User: A tyrosine on one of the target's helices sits at the heart of this site. The target is a nucleotidyltransferase family protein from Cytophagales, and the design is an 81-residue minibinder.

Target: MTESANETLLQLCRLLHKHAVEYLIVGGAAVAIYGHYRMSMLPSGELSDKYDFDFWYNPSYANYYRLLEALEEFGINVDSYRNEQSPNPKKSFFKHSFEDFMVDFLPEILGLGRFNDAFRRKTVSRLDGFDIYTVALADLILSKQATNRGKDQEDIAVLQKLNQRSNPDS

Starting binder: MKLSAAEILSLALEEDEDPNDFAERRGISVTVSKDERFELARSLSDEGGLVIYRVDDDNNELVIFVQLGDRSKRAIFTLER

Predicted structure:
């Protein structure tokens, strides 16, 4: 079933764009965008577990509420969060499960510094009539190196090869 | 009696009770490991709600919020170092 998950992901990204949510795709979804090593979502969608779509979001108050607005339009109840006094976006991790996949919105990424710096380096892709934003390839590698898990090593190797072809200087 | 953070929150949601009051009333203390915080958030999100969690490193606390339909609960658990 990858088509239904792809359609839902497209709809989510469209709403993030509509609401001007500042974000960067990271993690496994970003690896899939840059390389095909873990690319199972487009042709078949076969993963060992649910698909994980990780978004690093700008943890400003303004963007936090724009994210809540986008999630609400998507159909997720956010009332208690919207009414919370004095939330702390810089420490707020979002998780929501759909039938076939999960989304995470993360306020920070291990190994990477401030969101705004990474956002200036972003990779922009055109998807179905709107832009999507992905962490730069070099930053994705840094984030995988920081977590340094078994699967991360395989991803790092693929990403390093792609980075060498794009930036052949030492 | 030992209950996981997930069991405490789930039971408190069923009883429409504050999770920290639920645990305190029953003499239950729980520490959440780094791995358990992800599983807790995943488990709660699988019930269809939006989960927001916050890590307070200064106090070794995990604050977790769940919104499921009309019901919302907030719990504070100790993080394992």
């Amino acid at each position: 079933m990858t088509e239904s998950a792809n359609e839902t992901l497209l709809q989510l990204c469209r709403l993030l764009h509509k609401h001007a949510v500042e974000y960067l795709i990271v993690g496994g979804a970003a690896v899939a965008i840059y390389g095909h090593y873990r690319m199972s979502m487009l042709p078949s969608g076969e993963l060992s577990d649910k698909y994980d779509f990780d978004f690093w979001y700008n943890p400003s108050y303004a963007n936090y509420y724009r994210l809540l607005e986008a999630l609400e339009e998507f159909g997720i109840n956010v009332d208690s969060y919207r009414n919370e006094q004095s939330p702390n976006p810089k420490k707020s991790f979002f998780k929501h499960s759909f039938e076939d996949f999960m989304v995470d919105f993360l306020p920070e990424i291990l190994g990477l510094g401030r969101f705004n710096d990474a956002f200036r380096r972003k990779t922009v892709s055109r998807l179905d009539g709107f832009d999507i934003y992905t962490v730069a390839l070099a930053d994705l590698i840094l984030s995988k190196q920081a977590t340094n898990r078994g699967k991360d090593q395989e991803d790092i190797a693929v990403l390093q090869k792609l980075n060498q072809r794009s930036n052949p200087d030492s | 009696m030992k209950l996981s953070a997930a069991e405490i929150l789930s039971l408190a949601l069923e009883e429409d009770e504050d999770p920290n009051d639920f645990a305190e009333r029953r003499g239950i203390s729980v520490t959440v490991s780094k791995d358990e915080r992800f599983e807790l958030a995943r488990s709660l999100s699988d019930e269809g709600g939006l989960v927001i969690y916050r890590v307070d490193d200064d106090n070794n606390e995990l604050v977790i919020f769940v919104q499921l339909g009309d019901r919302s609960k907030r719990a504070i658990f100790t993080l394992e170092r």

How do they meet?

Advisor: All structures and binding effects here are computed, not measured. That tyrosine, target Y81, is surrounded by binder L50, I52, F65 and Q67. The binder's first strand pairs with the target strand at F93 and K95, while its third helix lies against target K95, H96 and M102. Each variant is compared with the parent, the best design so far.

User: What about I to M at position 52 with Y to E at position 53?

Advisor: Predicted binding is essentially unchanged, so the parent stays. On the first strand, methionine keeps isoleucine's contacts with target Y81, S92 and F94 and adds a backbone hydrogen bond to Y81. Glutamate preserves the strand pairing but loses tyrosine's packing against target F93.

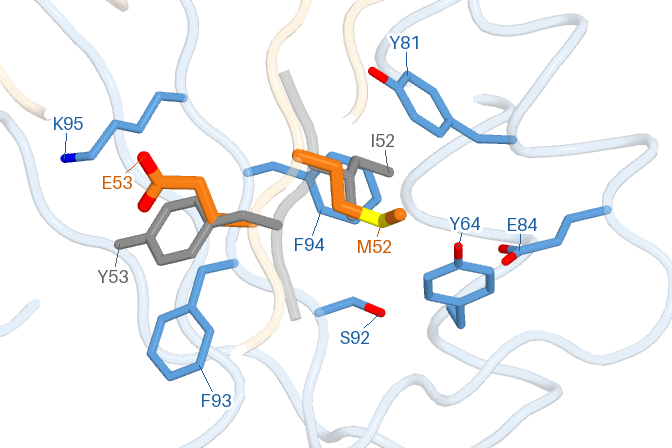
I to M at position 52 and Y to E at position 53, old side chains gray and new orange, with target residues including Y81, F93 and F94 in blue. Each close-up shows one of several predicted models, with close polar atoms joined by dashes; the text goes by what most predictions agree on, which may be fewer bonds.

User: And V to N at position 66 with Q to F at position 67?

Advisor: This variant scores far below the parent. On the second strand, binder V66 only grazes target Y81, while binder Q67 hydrogen-bonds to target S80, which a phenylalanine side chain cannot do. No reliable binding mode emerges, and neither substitution can be singled out.

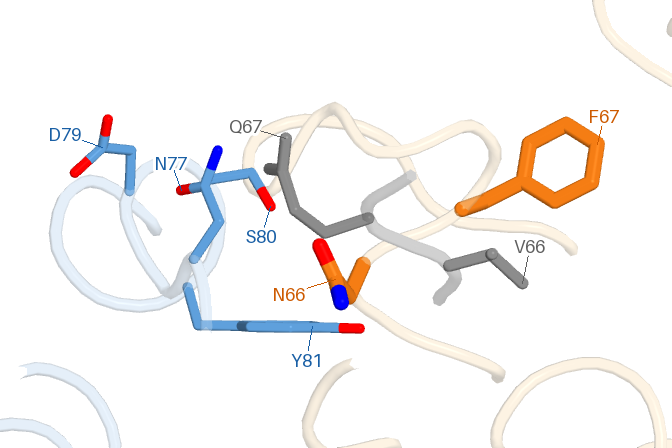
V to N at position 66 and Q to F at position 67, overlaid on the parent's pose near target N77, S80 and Y81.

User: S to I at position 45 with Y to N at position 53?

Advisor: The pair is expected to reduce affinity sharply. Isoleucine cannot make the helix serine's hydrogen bond to target S97, and asparagine lacks the ring that meets target F93. Either could matter, but the variant's placement is uncertain.

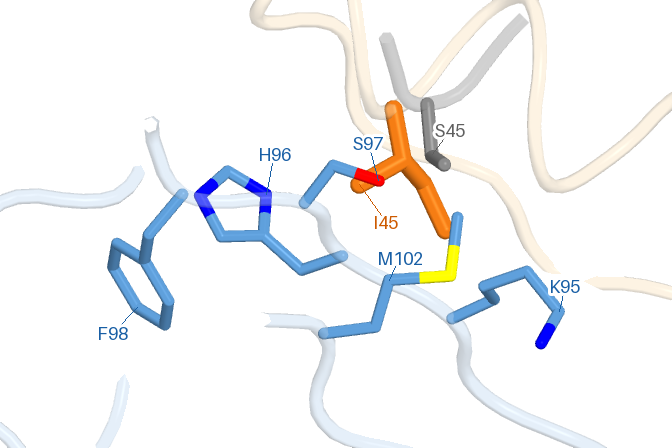
S to I at position 45, overlaid on the parent's pose near target K95, H96 and S97.

User: What does Y to E at position 53 do alone?

Advisor: It is expected to hurt, and the complex is no longer well defined. Losing aromatic packing against target F93 is a plausible cause. Since the earlier pair is neutral, methionine at binder position 52 may compensate.

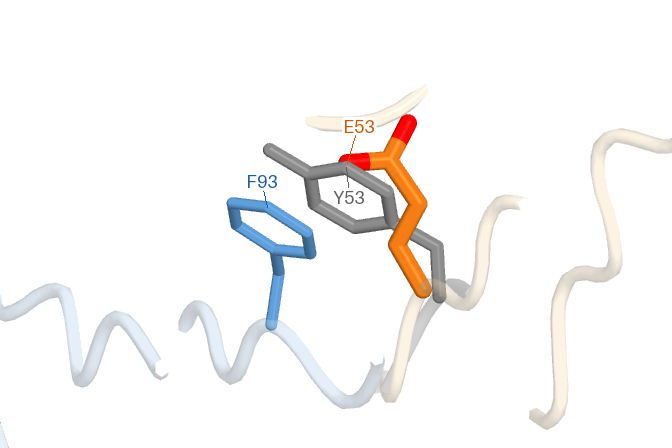
Y to E at position 53, overlaid on the parent's pose beside target F93.

User: V to E at position 51 with I to Y at position 52?

Advisor: Predicted binding is greatly reduced, with no dependable structure. Binder V51 pairs with the backbone of target K95, and binder I52 nestles among target Y81, S92 and F94. Glutamate may weaken the strand, or tyrosine may overfill that space.

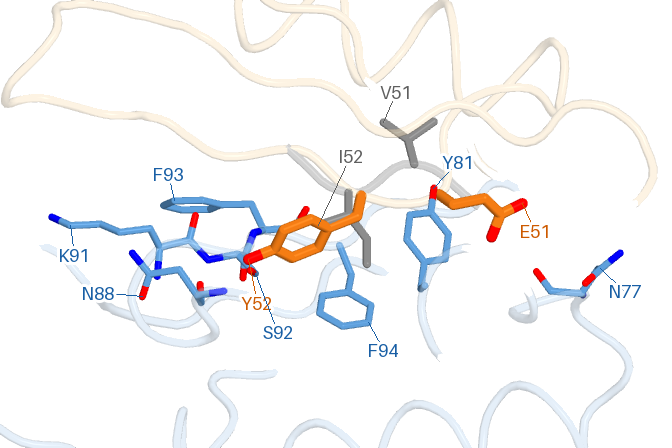
V to E at position 51 and I to Y at position 52, overlaid on the parent's pose near target Y81, S92 and F94.

User: G to L at position 48 with G to A at position 49?

Advisor: Together they are predicted to be strongly deleterious. In the parent's loop, G48 brushes target H96 and G49 hydrogen-bonds to it through the backbone. The variant cannot be placed reliably. Glycine permits unusual turns, so one of the added side chains may strain this loop.

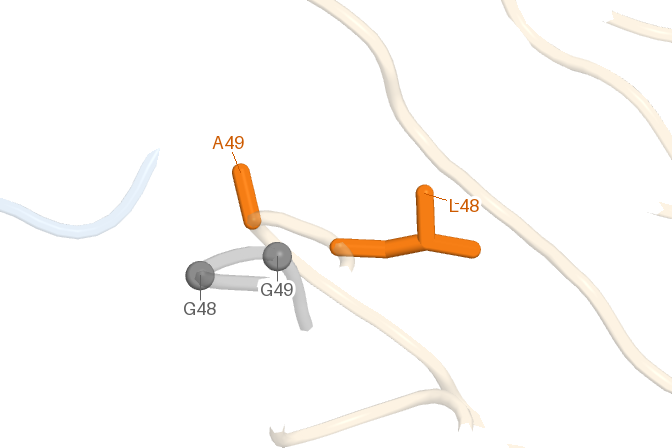
G to L at position 48 and G to A at position 49, overlaid on the parent's pose.

User: How about V to K at position 63?

Advisor: It scores below the parent. Neither residue makes lasting contact with the target, so the interface offers no explanation. Lysine might unsettle the binder's second strand.

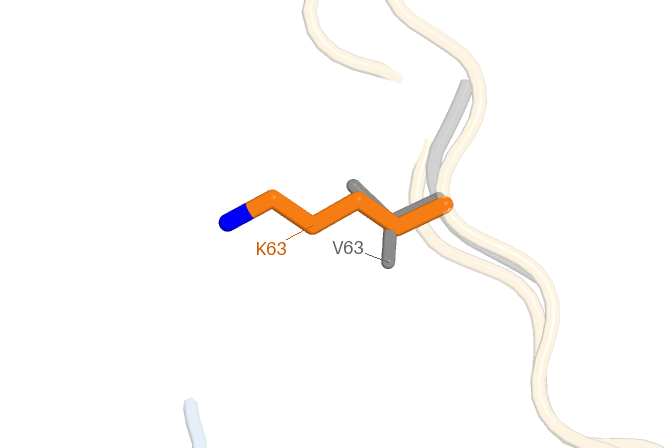
V to K at position 63, with no target residue close enough to draw.

User: V to Q at position 51?

Advisor: This is expected to hurt badly, and the binding mode becomes uncertain. Valine bonds to target K95 only through its backbone, so its branched, hydrophobic side chain probably helps hold the binder's strand in shape for pairing.

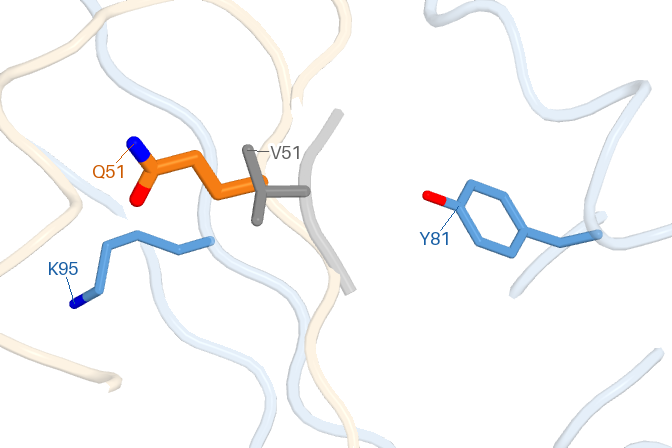
V to Q at position 51, with target Y81 and K95.

User: S to A at position 45 with D to E at position 57?

Advisor: Predicted binding is improved, and this variant becomes the parent. Alanine gives up the hydrogen bond to target S97 but still rests against target K95 and H96, while binder D46 gains contact with target M102. In a binder loop, D57 skims target K91, whereas E57 has no steady partner. Alanine's preference for helices may contribute, though neither substitution is tested alone.

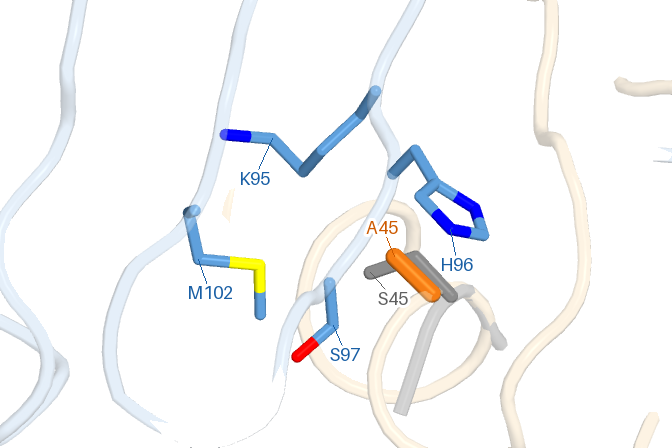
S to A at position 45, with target K95, H96, S97 and M102.

User: G to A at position 49 by itself?

Advisor: It is expected to enhance affinity greatly and is carried forward. The backbone hydrogen bond to target H96 remains, and binder I52 gains contact with target Y64, although binder D46 loses its packing against target M102. Alanine may stiffen the loop in a useful shape. The earlier double substitution's loss now points toward leucine at position 48, alone or in combination.

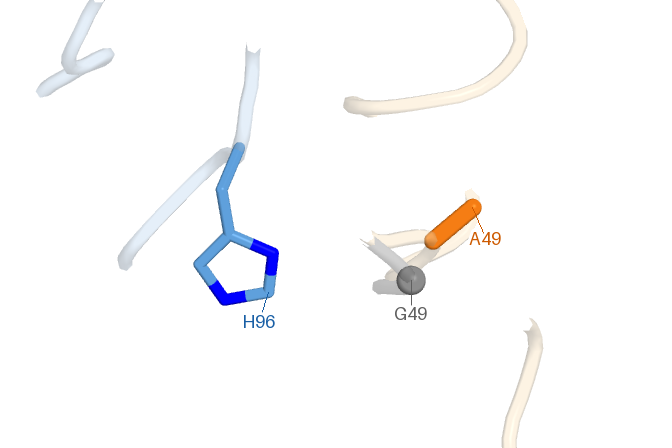
G to A at position 49, beside target H96.

User: L to V at position 50 with G to H at position 69?

Advisor: The variant scores far below the new parent and has no trustworthy pose. Binder L50 reaches a hydrophobic patch formed by target L71, I76 and Y81, and the backbone of binder G69 bonds to target N77. Valine may fall short of the patch, or histidine may distort the loop.

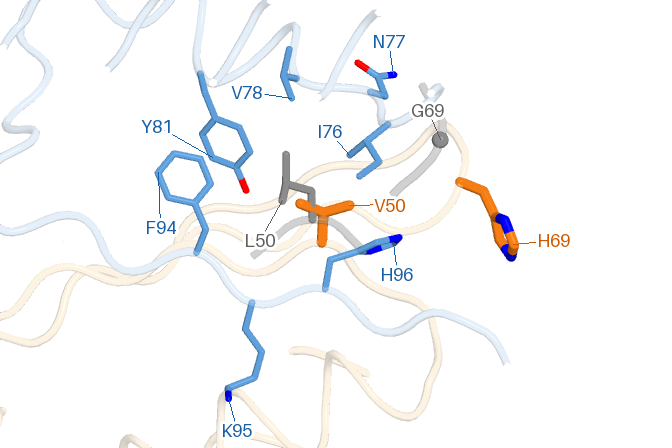
L to V at position 50 and G to H at position 69, near target I76, N77 and Y81.

User: S to A at position 72?

Advisor: It is predicted to be neutral and is not kept. Both residues make only glancing contact with target S80 from the third strand, so the hydroxyl seems dispensable in this parent.

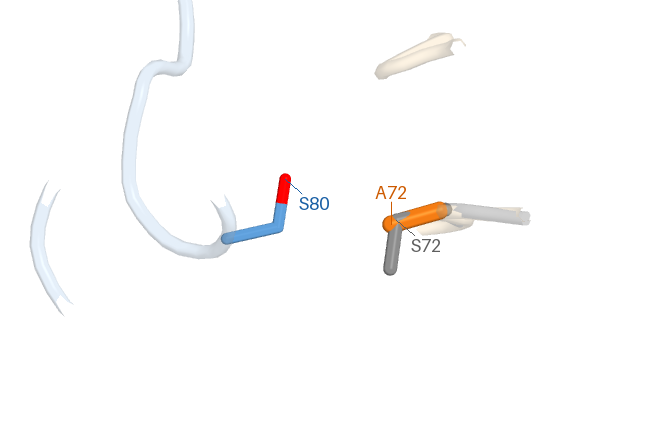
S to A at position 72, beside target S80.

User: Q to G at position 67?

Advisor: Predicted binding is about the same, so glutamine stays. Glycine loses the packing against target N77 and Y81 and the hydrogen bonds to target S80, keeping only the backbone bond to Y81. Binder S72 now hydrogen-bonds to target S80, which may offset the loss.

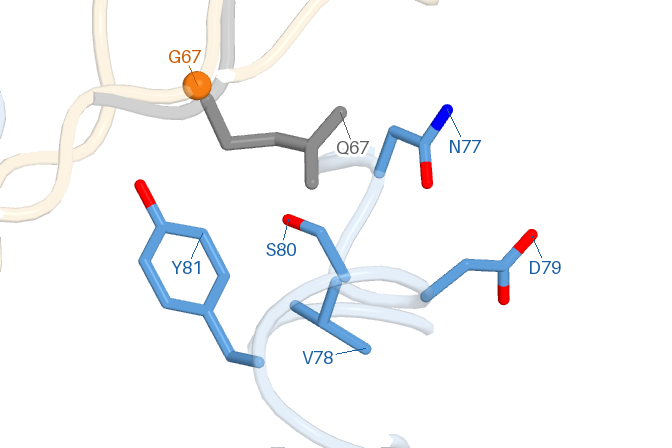
Q to G at position 67, near target N77, S80 and Y81.

User: D to W at position 46 with S to A at position 72?

Advisor: This pair is expected to reduce affinity severely, leaving the complex poorly defined. The alanine is neutral alone, which implicates tryptophan. Binder D46 sits on the third helix, lightly touching target K50, S97 and M102. A bulky ring may crowd that spot, and it removes a negative charge near the lysine.

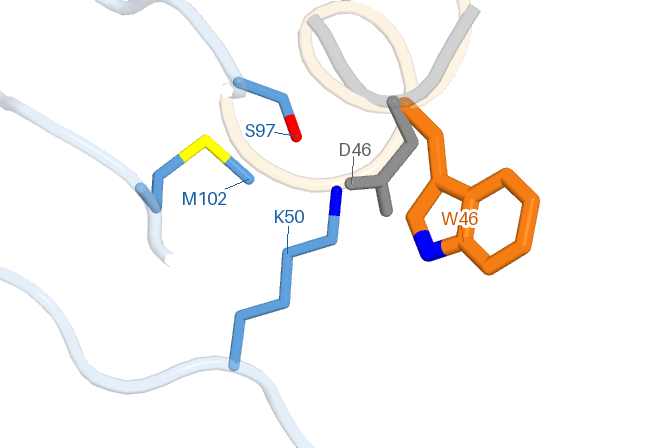
D to W at position 46, overlaid on the parent's pose near target K50, S97 and M102.

User: L to V at position 50 with Y to E at position 53?

Advisor: Predicted binding is much reduced, and the new contacts cannot be trusted. The pair shortens the side chain facing target I76 and Y81 and removes the ring against target F93. Glutamate alone hurts in an earlier parent, and both variants with this valine fare poorly, but its own effect is not isolated.

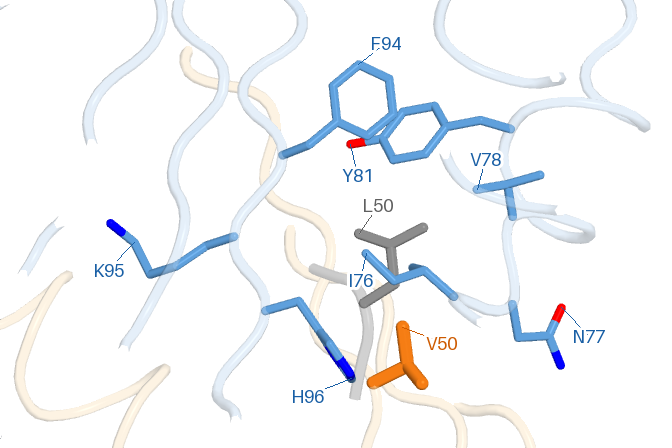
L to V at position 50, near target I76, Y81 and F94.

User: I to M at position 52 with F to I at position 65?

Advisor: The combination is predicted to be beneficial and becomes the parent. Methionine still meets target Y81, S92 and F94, though it loses contact with target Y64 and the backbone bond to Y81. Isoleucine keeps phenylalanine's contacts with target Y81 and E84, and binder L50 trades target L71 for F94. The hydrophobic cluster may fit better, but the credit belongs to the pair.

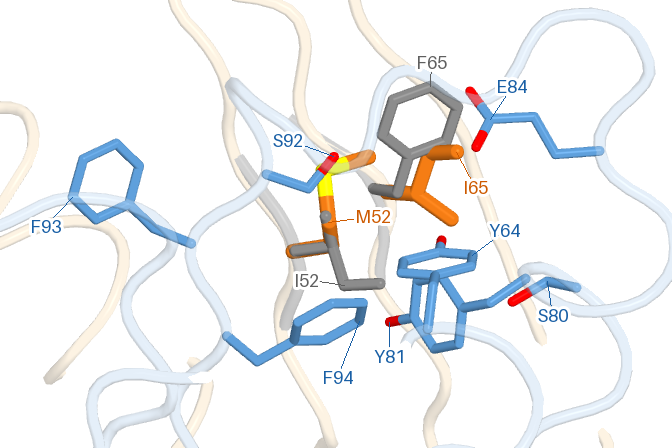
I to M at position 52 and F to I at position 65, near target Y81, E84 and F94.

User: A to G at position 45 with R to G at position 54?

Advisor: That scores far below the parent, with no convincing placement. Glycines remove both the methyl group against target K95 and H96 and the arginine that forms a salt bridge with target E84. They may also loosen the helix and strand, and their effects cannot be separated.

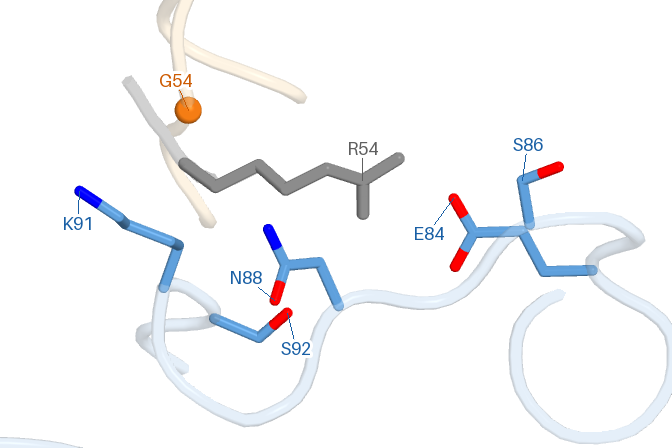
R to G at position 54, overlaid on the parent's pose near target E84, K91 and S92.

User: Which design comes out best, and what does this target want?

Advisor: The best carries S to A at position 45, G to A at position 49, I to M at position 52, D to E at position 57 and F to I at position 65. It scores far above the start, with a confidently predicted interface in which binder E57 now forms a salt bridge with target K91.

Final binder: MKLSAAEILSLALEEDEDPNDFAERRGISVTVSKDERFELARSLADEGALVMYRVDEDNNELVIIVQLGDRSKRAIFTLER

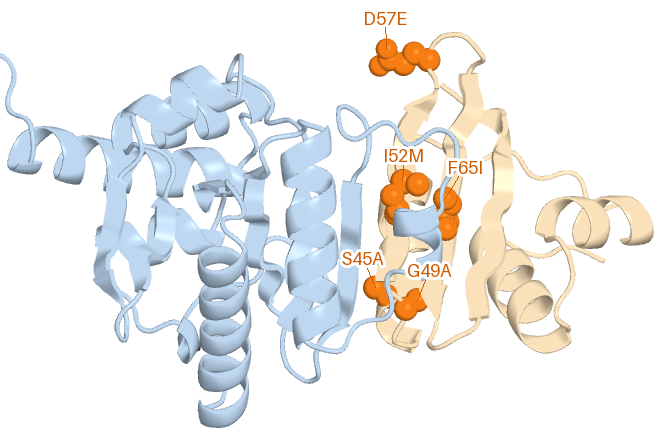
The final complex, with the target pale blue, the binder pale orange and side chains that differ from the start as orange spheres.

The predictions favor a binder strand paired with target F93 and K95, with valine at position 51 and an aromatic ring at 53. Around target Y81 they favor hydrophobic binder side chains: leucine at 50, and methionine at 52 together with isoleucine at 65. Small residues suit the binder positions beside target H96, with alanine at 49 the clearest single gain and alanine also fitting at 45. At the edges, binder R42, D46, R54 and E57 meet opposite charges on target D52, K50, E84 and K91, respectively.

Binder positions 67 and 72 each tolerate a smaller residue. The predictions argue against glutamine at 51, lysine at 63 and glutamate alone at 53. On the weaker evidence of paired substitutions, they also disfavor bulk at 45, 46 or 48, a shorter side chain at 50, and glycines at 45 and 54.